The target was a DUF465 domain-containing protein from Sphingomonadales.

Target sequence: MSHTPHELVDLFPLATQKIHDLKQSDTHFATLADRYHMLNRHIHRIDTGIEAASDDRTEALKKERLSLLDAVSAALDHAPPSAS

Starting nanobody, numbered sequentially along the chain: QVQLQESGGGLVQPGGSLRLSCAASGYTGKEKNANWVRQAPGEGREWVSGISLSGRTTYYADSVKGRFTIARDNVKNTLYLLMDSLKSDDTAVYYCARLFYDSSTGDPYLYWGQGTQVTVSS

Folding the sequences together gives this model.
Amino acid sequence: MSHTPHELVDLFPLATQKIHDLKQSDTHFATLADRYHMLNRHIHRIDTGIEAASDDRTEALKKERLSLLDAVSAALDHAPPSAS
Amino acid sequence: QVQLQESGGGLVQPGGSLRLSCAASGYTGKEKNANWVRQAPGEGREWVSGISLSGRTTYYADSVKGRFTIARDNVKNTLYLLMDSLKSDDTAVYYCARLFYDSSTGDPYLYWGQGTQVTVSS
Repeated sequence: MSHTPHELVDLFPLATQKIHDLKQSDTHFATLADRYHMLNRHIHRIDTGIEAASDDRTEALKKERLSLLDAVSAALDHAPPSAS
Repeated sequence: QVQLQESGGGLVQPGGSLRLSCAASGYTGKEKNANWVRQAPGEGREWVSGISLSGRTTYYADSVKGRFTIARDNVKNTLYLLMDSLKSDDTAVYYCARLFYDSSTGDPYLYWGQGTQVTVSS
């Protein structure tokens, strides 16, 4: 199976160390990041035809993913830039 | 599809100033975070600055703090980097990297411009 698109490393490629550090130090952030990964892989299975879903279900899943992405983005905005 | 166009690069003497612009077109959804990234010859990409959609939250690498200012104009859909007190170490290709949601697919994408060259030499 090819690489899953829209992963956090694809969207924040220069914040990989910052994401890693926050996952180790902030359990709420770790939960948000994990939920994003699980949902994004689910959407990918639907988008590639491995799992069937109605258009309405697909839209609902993508709206939830966007909500999680907004929460991750806000958490990254509150943390200082990595020195790396 | 979103298209990003940087401009404002050029050759400048040490201590000089430049203003980079990054105009966006072709988007069908909302922009979120936006960033400036640079890459010097033979080096990896270095994150320079970031700004939230509202413009209230800005971030800078330690190497540019106090000298560079990121700003955005949501009416013109343009991201700016004001660079003052330029040093030879600032020589690089500067890219904008802007995160948009595509309303037609419901998918998020990070878009990159083609880059603009900044050269600081005497």

All structures and outcomes described here were predicted by a model, and none was measured in an experiment.

## Round 1: Position 107

The binder swap D107→H, in CDR3, was predicted to boost binding, and this variant became the reference, the design on which further swaps were made. Aspartate had formed salt bridges with the target's K62 and R65, but lay near the like-charged D47. Histidine hydrogen-bonded to both D47 and R65 while still resting against target H6. Relief of repulsion may have helped, although the whole pose also shifted.

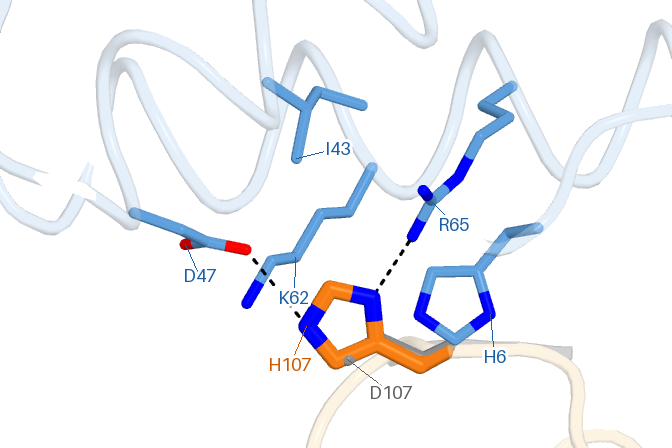
D107→H near target H6, D47, K62 and R65, with the old side chain gray, the new one orange and target residues blue. These views use one predicted model apiece and draw its polar contacts as dashes; the text follows the consensus of the predictions, so the two can differ.

## Round 2: Positions 32, 109 and 110

With K32→Y, Y109→E and L110→I, the modelled interface improved, and all three swaps were carried forward. In CDR1, tyrosine traded a salt bridge to target D70 for a hydrogen bond and packing against D70 and S73. E109 added a hydrogen bond to target H6, while I110, like leucine, only grazed target D10. The binder's K30 took over the salt bridge, so the ring apparently added surface contact without sacrificing charge pairing.

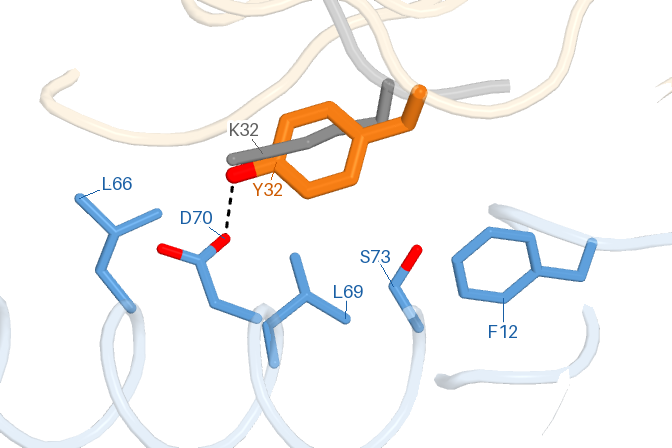
K32→Y beside target L69, D70 and S73.

## Round 3: Position 33

N33→Q left predicted binding about the same, and the reference stood. Either amide lay against the target's F12, suggesting that extra length offered little at this CDR1 position.

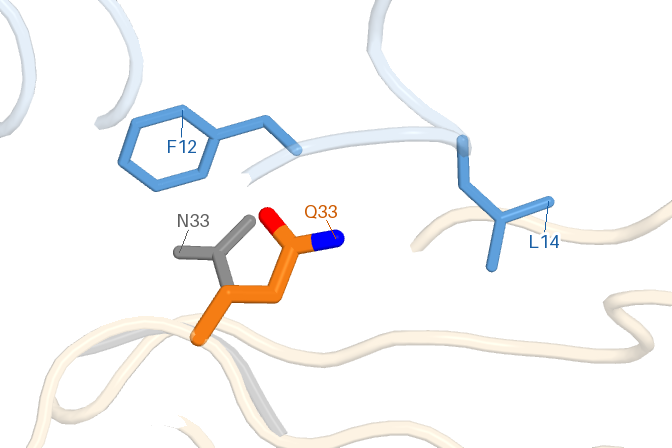
N33→Q beside target F12 and L14.

## Round 4: Positions 32, 57 and 108

Y32→R, T57→N and P108→A were strongly disfavored by the calculation and discarded. In the reference, Y32 had engaged target D70 and S73, T57 in CDR2 had hydrogen-bonded to target D77, and P108 had covered target L66 and L69. The variant could not be placed reliably, leaving the cause unresolved.

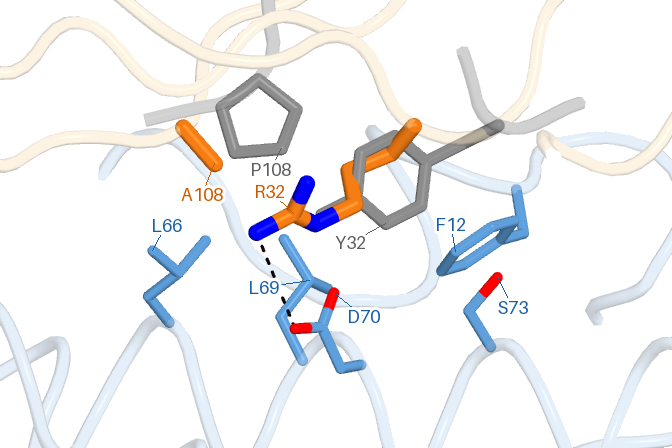
Y32→R and P108→A with target L66, L69, D70 and S73.

## Round 5: Positions 107 to 109

H107→N, P108→F and E109→H performed much like the reference in silico and were not kept. Phenylalanine extended proline's contacts to the target's L11, Y36 and R65. Asparagine hydrogen-bonded to target R65, where histidine in the reference had bonded to Y36, and H109 lost hold of target H6. Gains and losses may have cancelled.

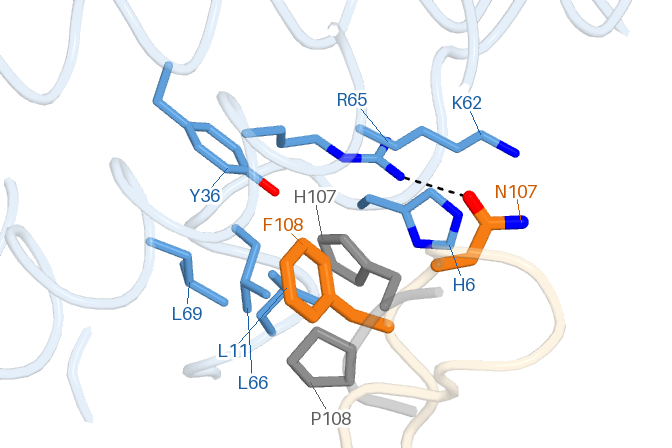
P108→F and H107→N among target L11, Y36, R65, L66 and L69.

## Round 6: Positions 107, 109 and 110

The reversions H107→D, E109→Y and I110→L made little predicted difference, so the reference remained. Aspartate recovered its salt bridges to target K62 and R65, along with its proximity to D47, and Y109 touched target H6 without a hydrogen bond. Because this variant differed from the start only by Y32, that tyrosine appeared sufficient for the progress so far.

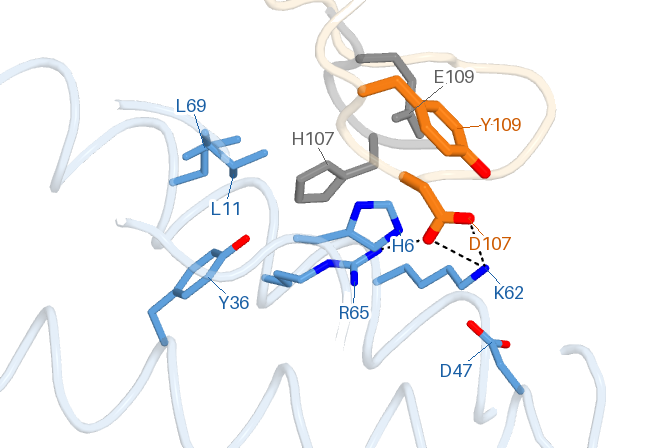
H107→D and E109→Y near target H6, D47, K62 and R65.

## Round 7: Position 109

The calculation was indifferent to E109→D, and glutamate stayed. The shorter acid kept the hydrogen bond to target H6 but no longer packed against it, implying that this packing mattered little.

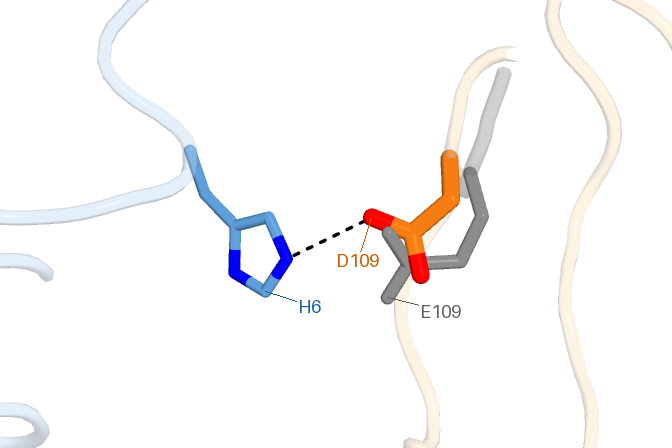
E109→D beside target H6.

## Round 8: Positions 57, 59, 108 and 109

T57→V, Y59→L, P108→G and E109→L made the nanobody far less likely to bind, by the model, and were dropped. No dependable pose emerged. Valine and leucine lack the groups through which the T57 and E109 side chains could hydrogen-bond to target D77 and H6. Also gone were the Y59 ring over target L14 and A15, and a proline that may have stiffened CDR3.

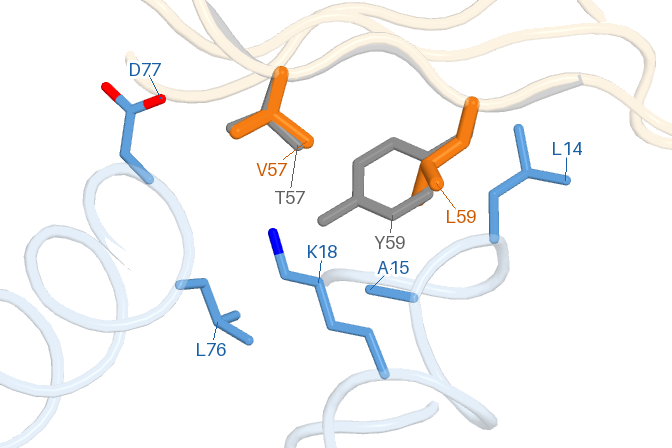
Y59→L and T57→V, laid onto the reference pose, near target L14, A15 and D77.

## Round 9: Positions 33 and 107 to 109

The set N33→F, H107→S, P108→F and E109→Y underperformed in silico and was set aside. F33 still met target F12, and F108 again spread over the target's leucines. S107 bonded to target R65 but gave up histidine's contacts with L11 and Y36, while Y109 lost the hydrogen bond to target H6. Similar losses had been tolerated in round 5, so the contacts did not clearly explain the decline.

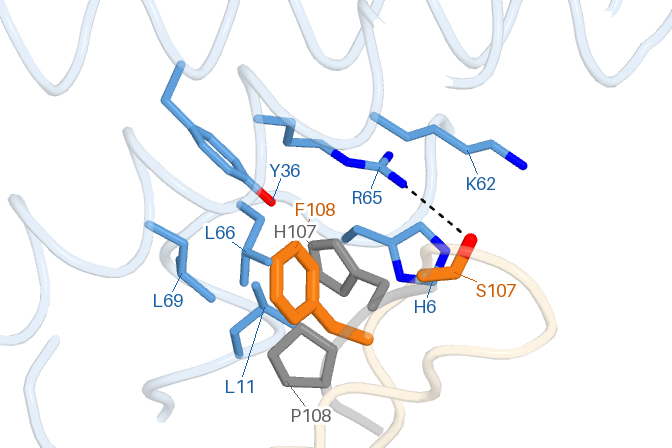
P108→F and H107→S among target H6, L11, Y36, R65 and L69.

## Round 10: Positions 32, 56, 59 and 108

Y32→H, R56→K, Y59→E and P108→Y were predicted to diminish binding sharply, and none was retained. The original residues had reached across the site, to the target's D70, D77, L14 and L69 respectively. With no trustworthy placement of the variant, the damage could not be traced to any one swap.

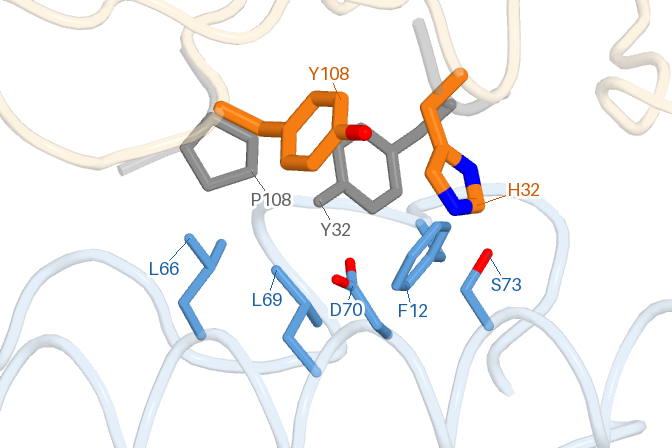
Y32→H and P108→Y, superimposed on the reference pose, with target L66, L69, D70 and S73.

## Round 11: Positions 101, 104, 106 and 107

Together, Y101→F, S104→D, G106→L and H107→N outperformed the reference in silico, and the variant replaced it. Glycine had made no lasting contact, whereas L106 lay against target E59 and K62 and bonded through its backbone to R65. N107 exchanged the hydrogen bond to target Y36 for one to R65. F101 kept the contact with target L66, and position 104 remained unengaged.

Leucine plausibly helped by covering the hydrocarbon stems of charged side chains, but it was never tested alone. The binder's R56 also gained a salt bridge to target D77.

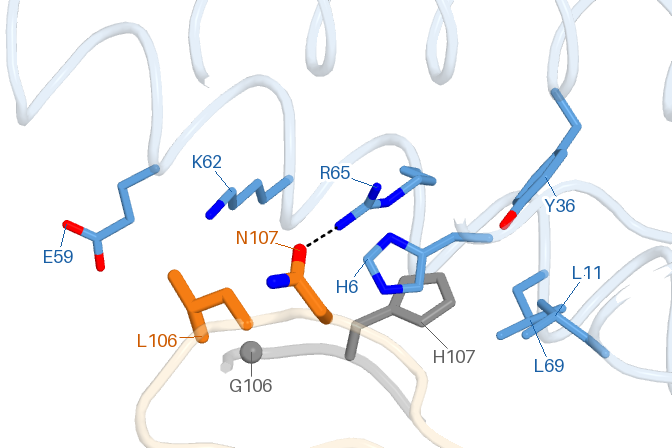
H107→N and G106→L near target H6, Y36, E59, K62 and R65.

## Round 12: Position 30

K30→R neither raised nor lowered predicted binding appreciably, and lysine was kept. Both formed a salt bridge with target D70, consistent with charge mattering more than shape here.

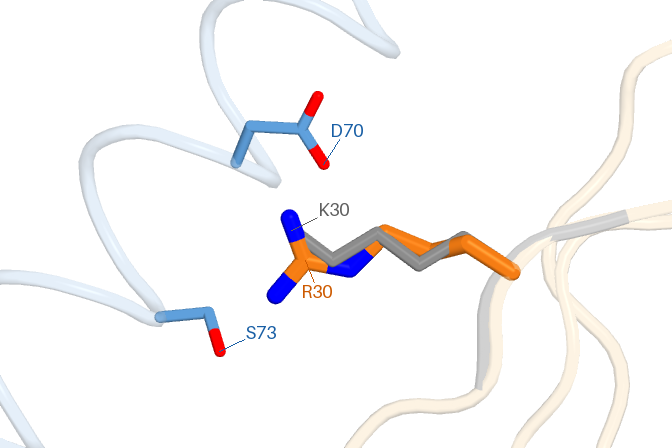
K30→R beside target D70 and S73.

## Round 13: Positions 30, 32 and 99

After K30→M, Y32→I and L99→Y, the modelled interface deteriorated badly, and the reference held. Neither M30 nor I32 preserved the polar links to target D70, although isoleucine packed against target F12 and L69. In CDR3, Y99 left target F12 and bonded to the backbone of D10. Depriving D70 of its partners was one likely cost, but the binder's R56 salt bridge and E109 contacts vanished too.

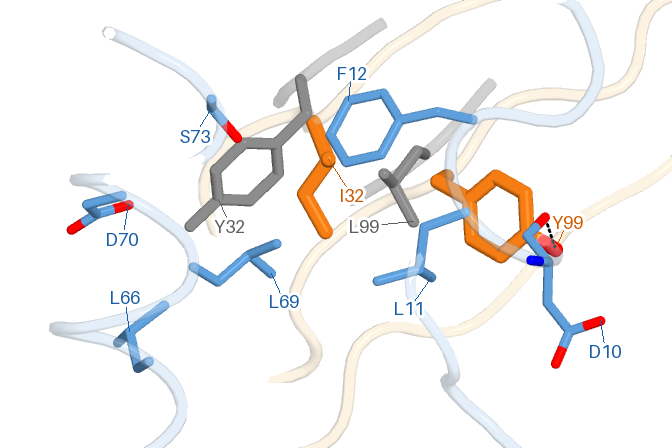
Y32→I and L99→Y among target D10, L11, F12, L69 and D70.

## Round 14: Positions 32, 101, 107 and 109

The calculation heavily disfavored Y32→K, F101→Y, N107→D and E109→Y, all returns to starting residues, and they were not adopted. The pose shifted, with K32 replacing K30 as the partner of target D70 and the ring's packing on target L69 and S73 lost. D107 again sat near target D47 while pairing with K62 and R65. Y101 still touched target L66, and Y109 lost the hydrogen bond to target H6. Since round 6 had tolerated Y101, D107 and Y109, losing Y32 was the likeliest cause, though the surrounding loop now differed.

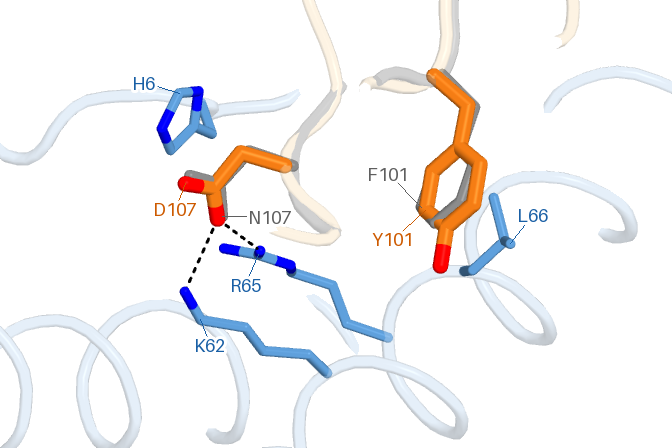
N107→D and F101→Y near target H6, K62, R65 and L66.

## Round 15: Positions 52, 59, 106 and 107

A variant with S52→G, Y59→D, L106→I and N107→T was much less likely to bind, by the model, and went no further. I106 and T107 reproduced their predecessors' contacts, which pointed toward CDR2. There, target D77 lost hydrogen bonds from binder positions 52 and 57 and its salt bridge with R56. D59 paired with target K18 but no longer covered A15.

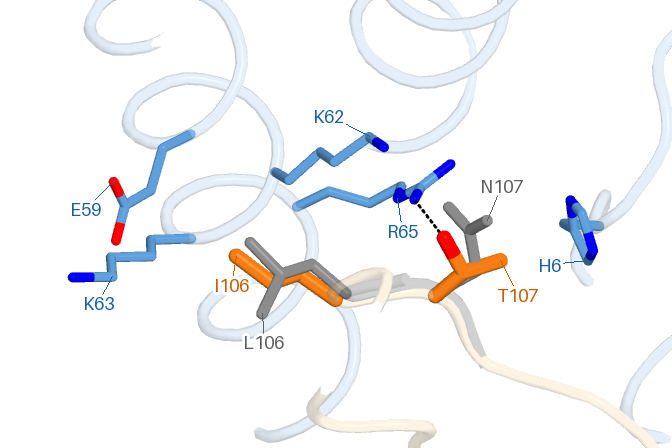
L106→I and N107→T beside target H6, E59, K62 and R65.

## Round 16: Positions 30, 56, 106 and 108

K30→N, R56→L, L106→Q and P108→W underperformed by a wide margin in silico, leaving the reference unchanged. The first two swaps removed the salt bridges to target D70 and D77, perhaps the main penalty. Q106 retained only the contact with target K62, and tryptophan, for all its bulk, reached the same target residues as proline.

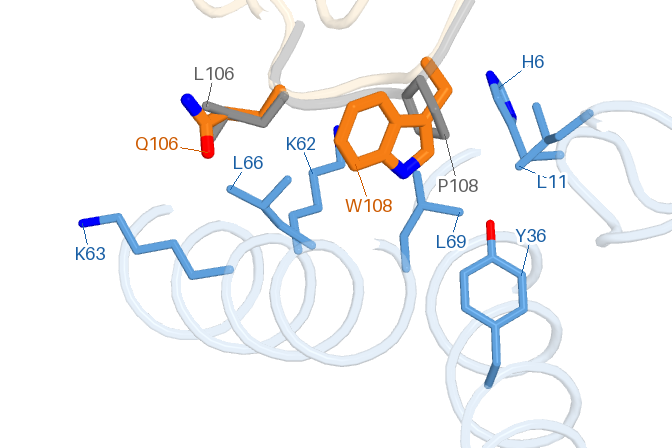
P108→W and L106→Q among target H6, L11, K62 and L69.

## Round 17: Positions 32, 52 and 56

Y32→N, S52→F and R56→D were predicted to diminish binding and were left behind. N32 hydrogen-bonded to target S73 but lacked tyrosine's packing, and D56 lost touch with target D77, as might be expected of like charges. F52 traded its hydrogen bond for packing on target F12, L14, L76 and D77, which may have offset part of the loss.

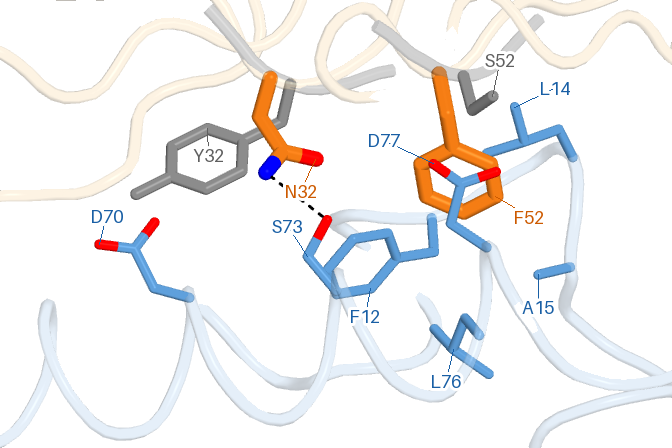
S52→F and Y32→N with target F12, L14, S73, L76 and D77.

## The resulting design and its lessons

The round 11 design was the best overall, and was predicted to bind far better than the start. It carried K32→Y, Y101→F, S104→D, G106→L, D107→N, Y109→E and L110→I.

Final sequence: QVQLQESGGGLVQPGGSLRLSCAASGYTGKEYNANWVRQAPGEGREWVSGISLSGRTTYYADSVKGRFTIARDNVKNTLYLLMDSLKSDDTAVYYCARLFFDSDTLNPEIYWGQGTQVTVSS

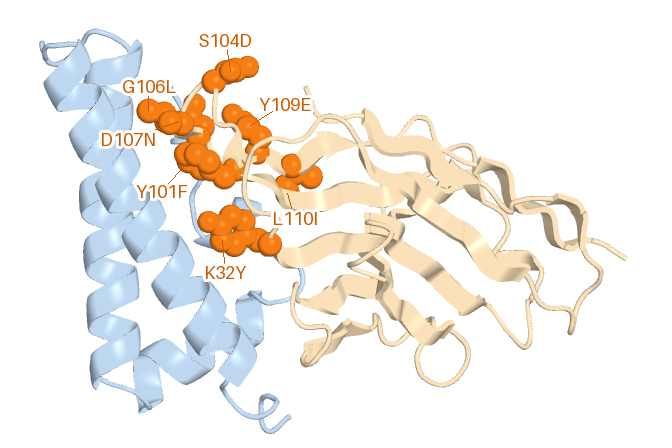
The final complex, with the target pale blue, the binder pale orange and side chains that differ from the start as orange spheres.

The predictions favored a binder that supplied partners for two target acids. D70 was served by a positive side chain at binder position 30 and by tyrosine at 32, the best-supported single choice. D77 was surrounded by the binder's R56 and the small hydroxyl residues S52, S54 and T57. Nonpolar contacts completed the site: binder W47 and Y59 covered the target's P13 to A15, L99 met target L11 and F12, F101 met target L66, and P108 met target L11 and L69.

CDR3 appeared more permissive. The favored loop had leucine at 106 and a neutral hydrogen-bonding residue at 107, while 109 accepted several side chains and extra bulk at 108 brought no evident gain. The calculation disfavored every combination that replaced Y32 or Y59, or removed the positive charge at 30 or 56. Those swaps always came with others, so their individual costs remained uncertain, but the predictions argued against stripping away those rings or the polar partners of target D70 and D77.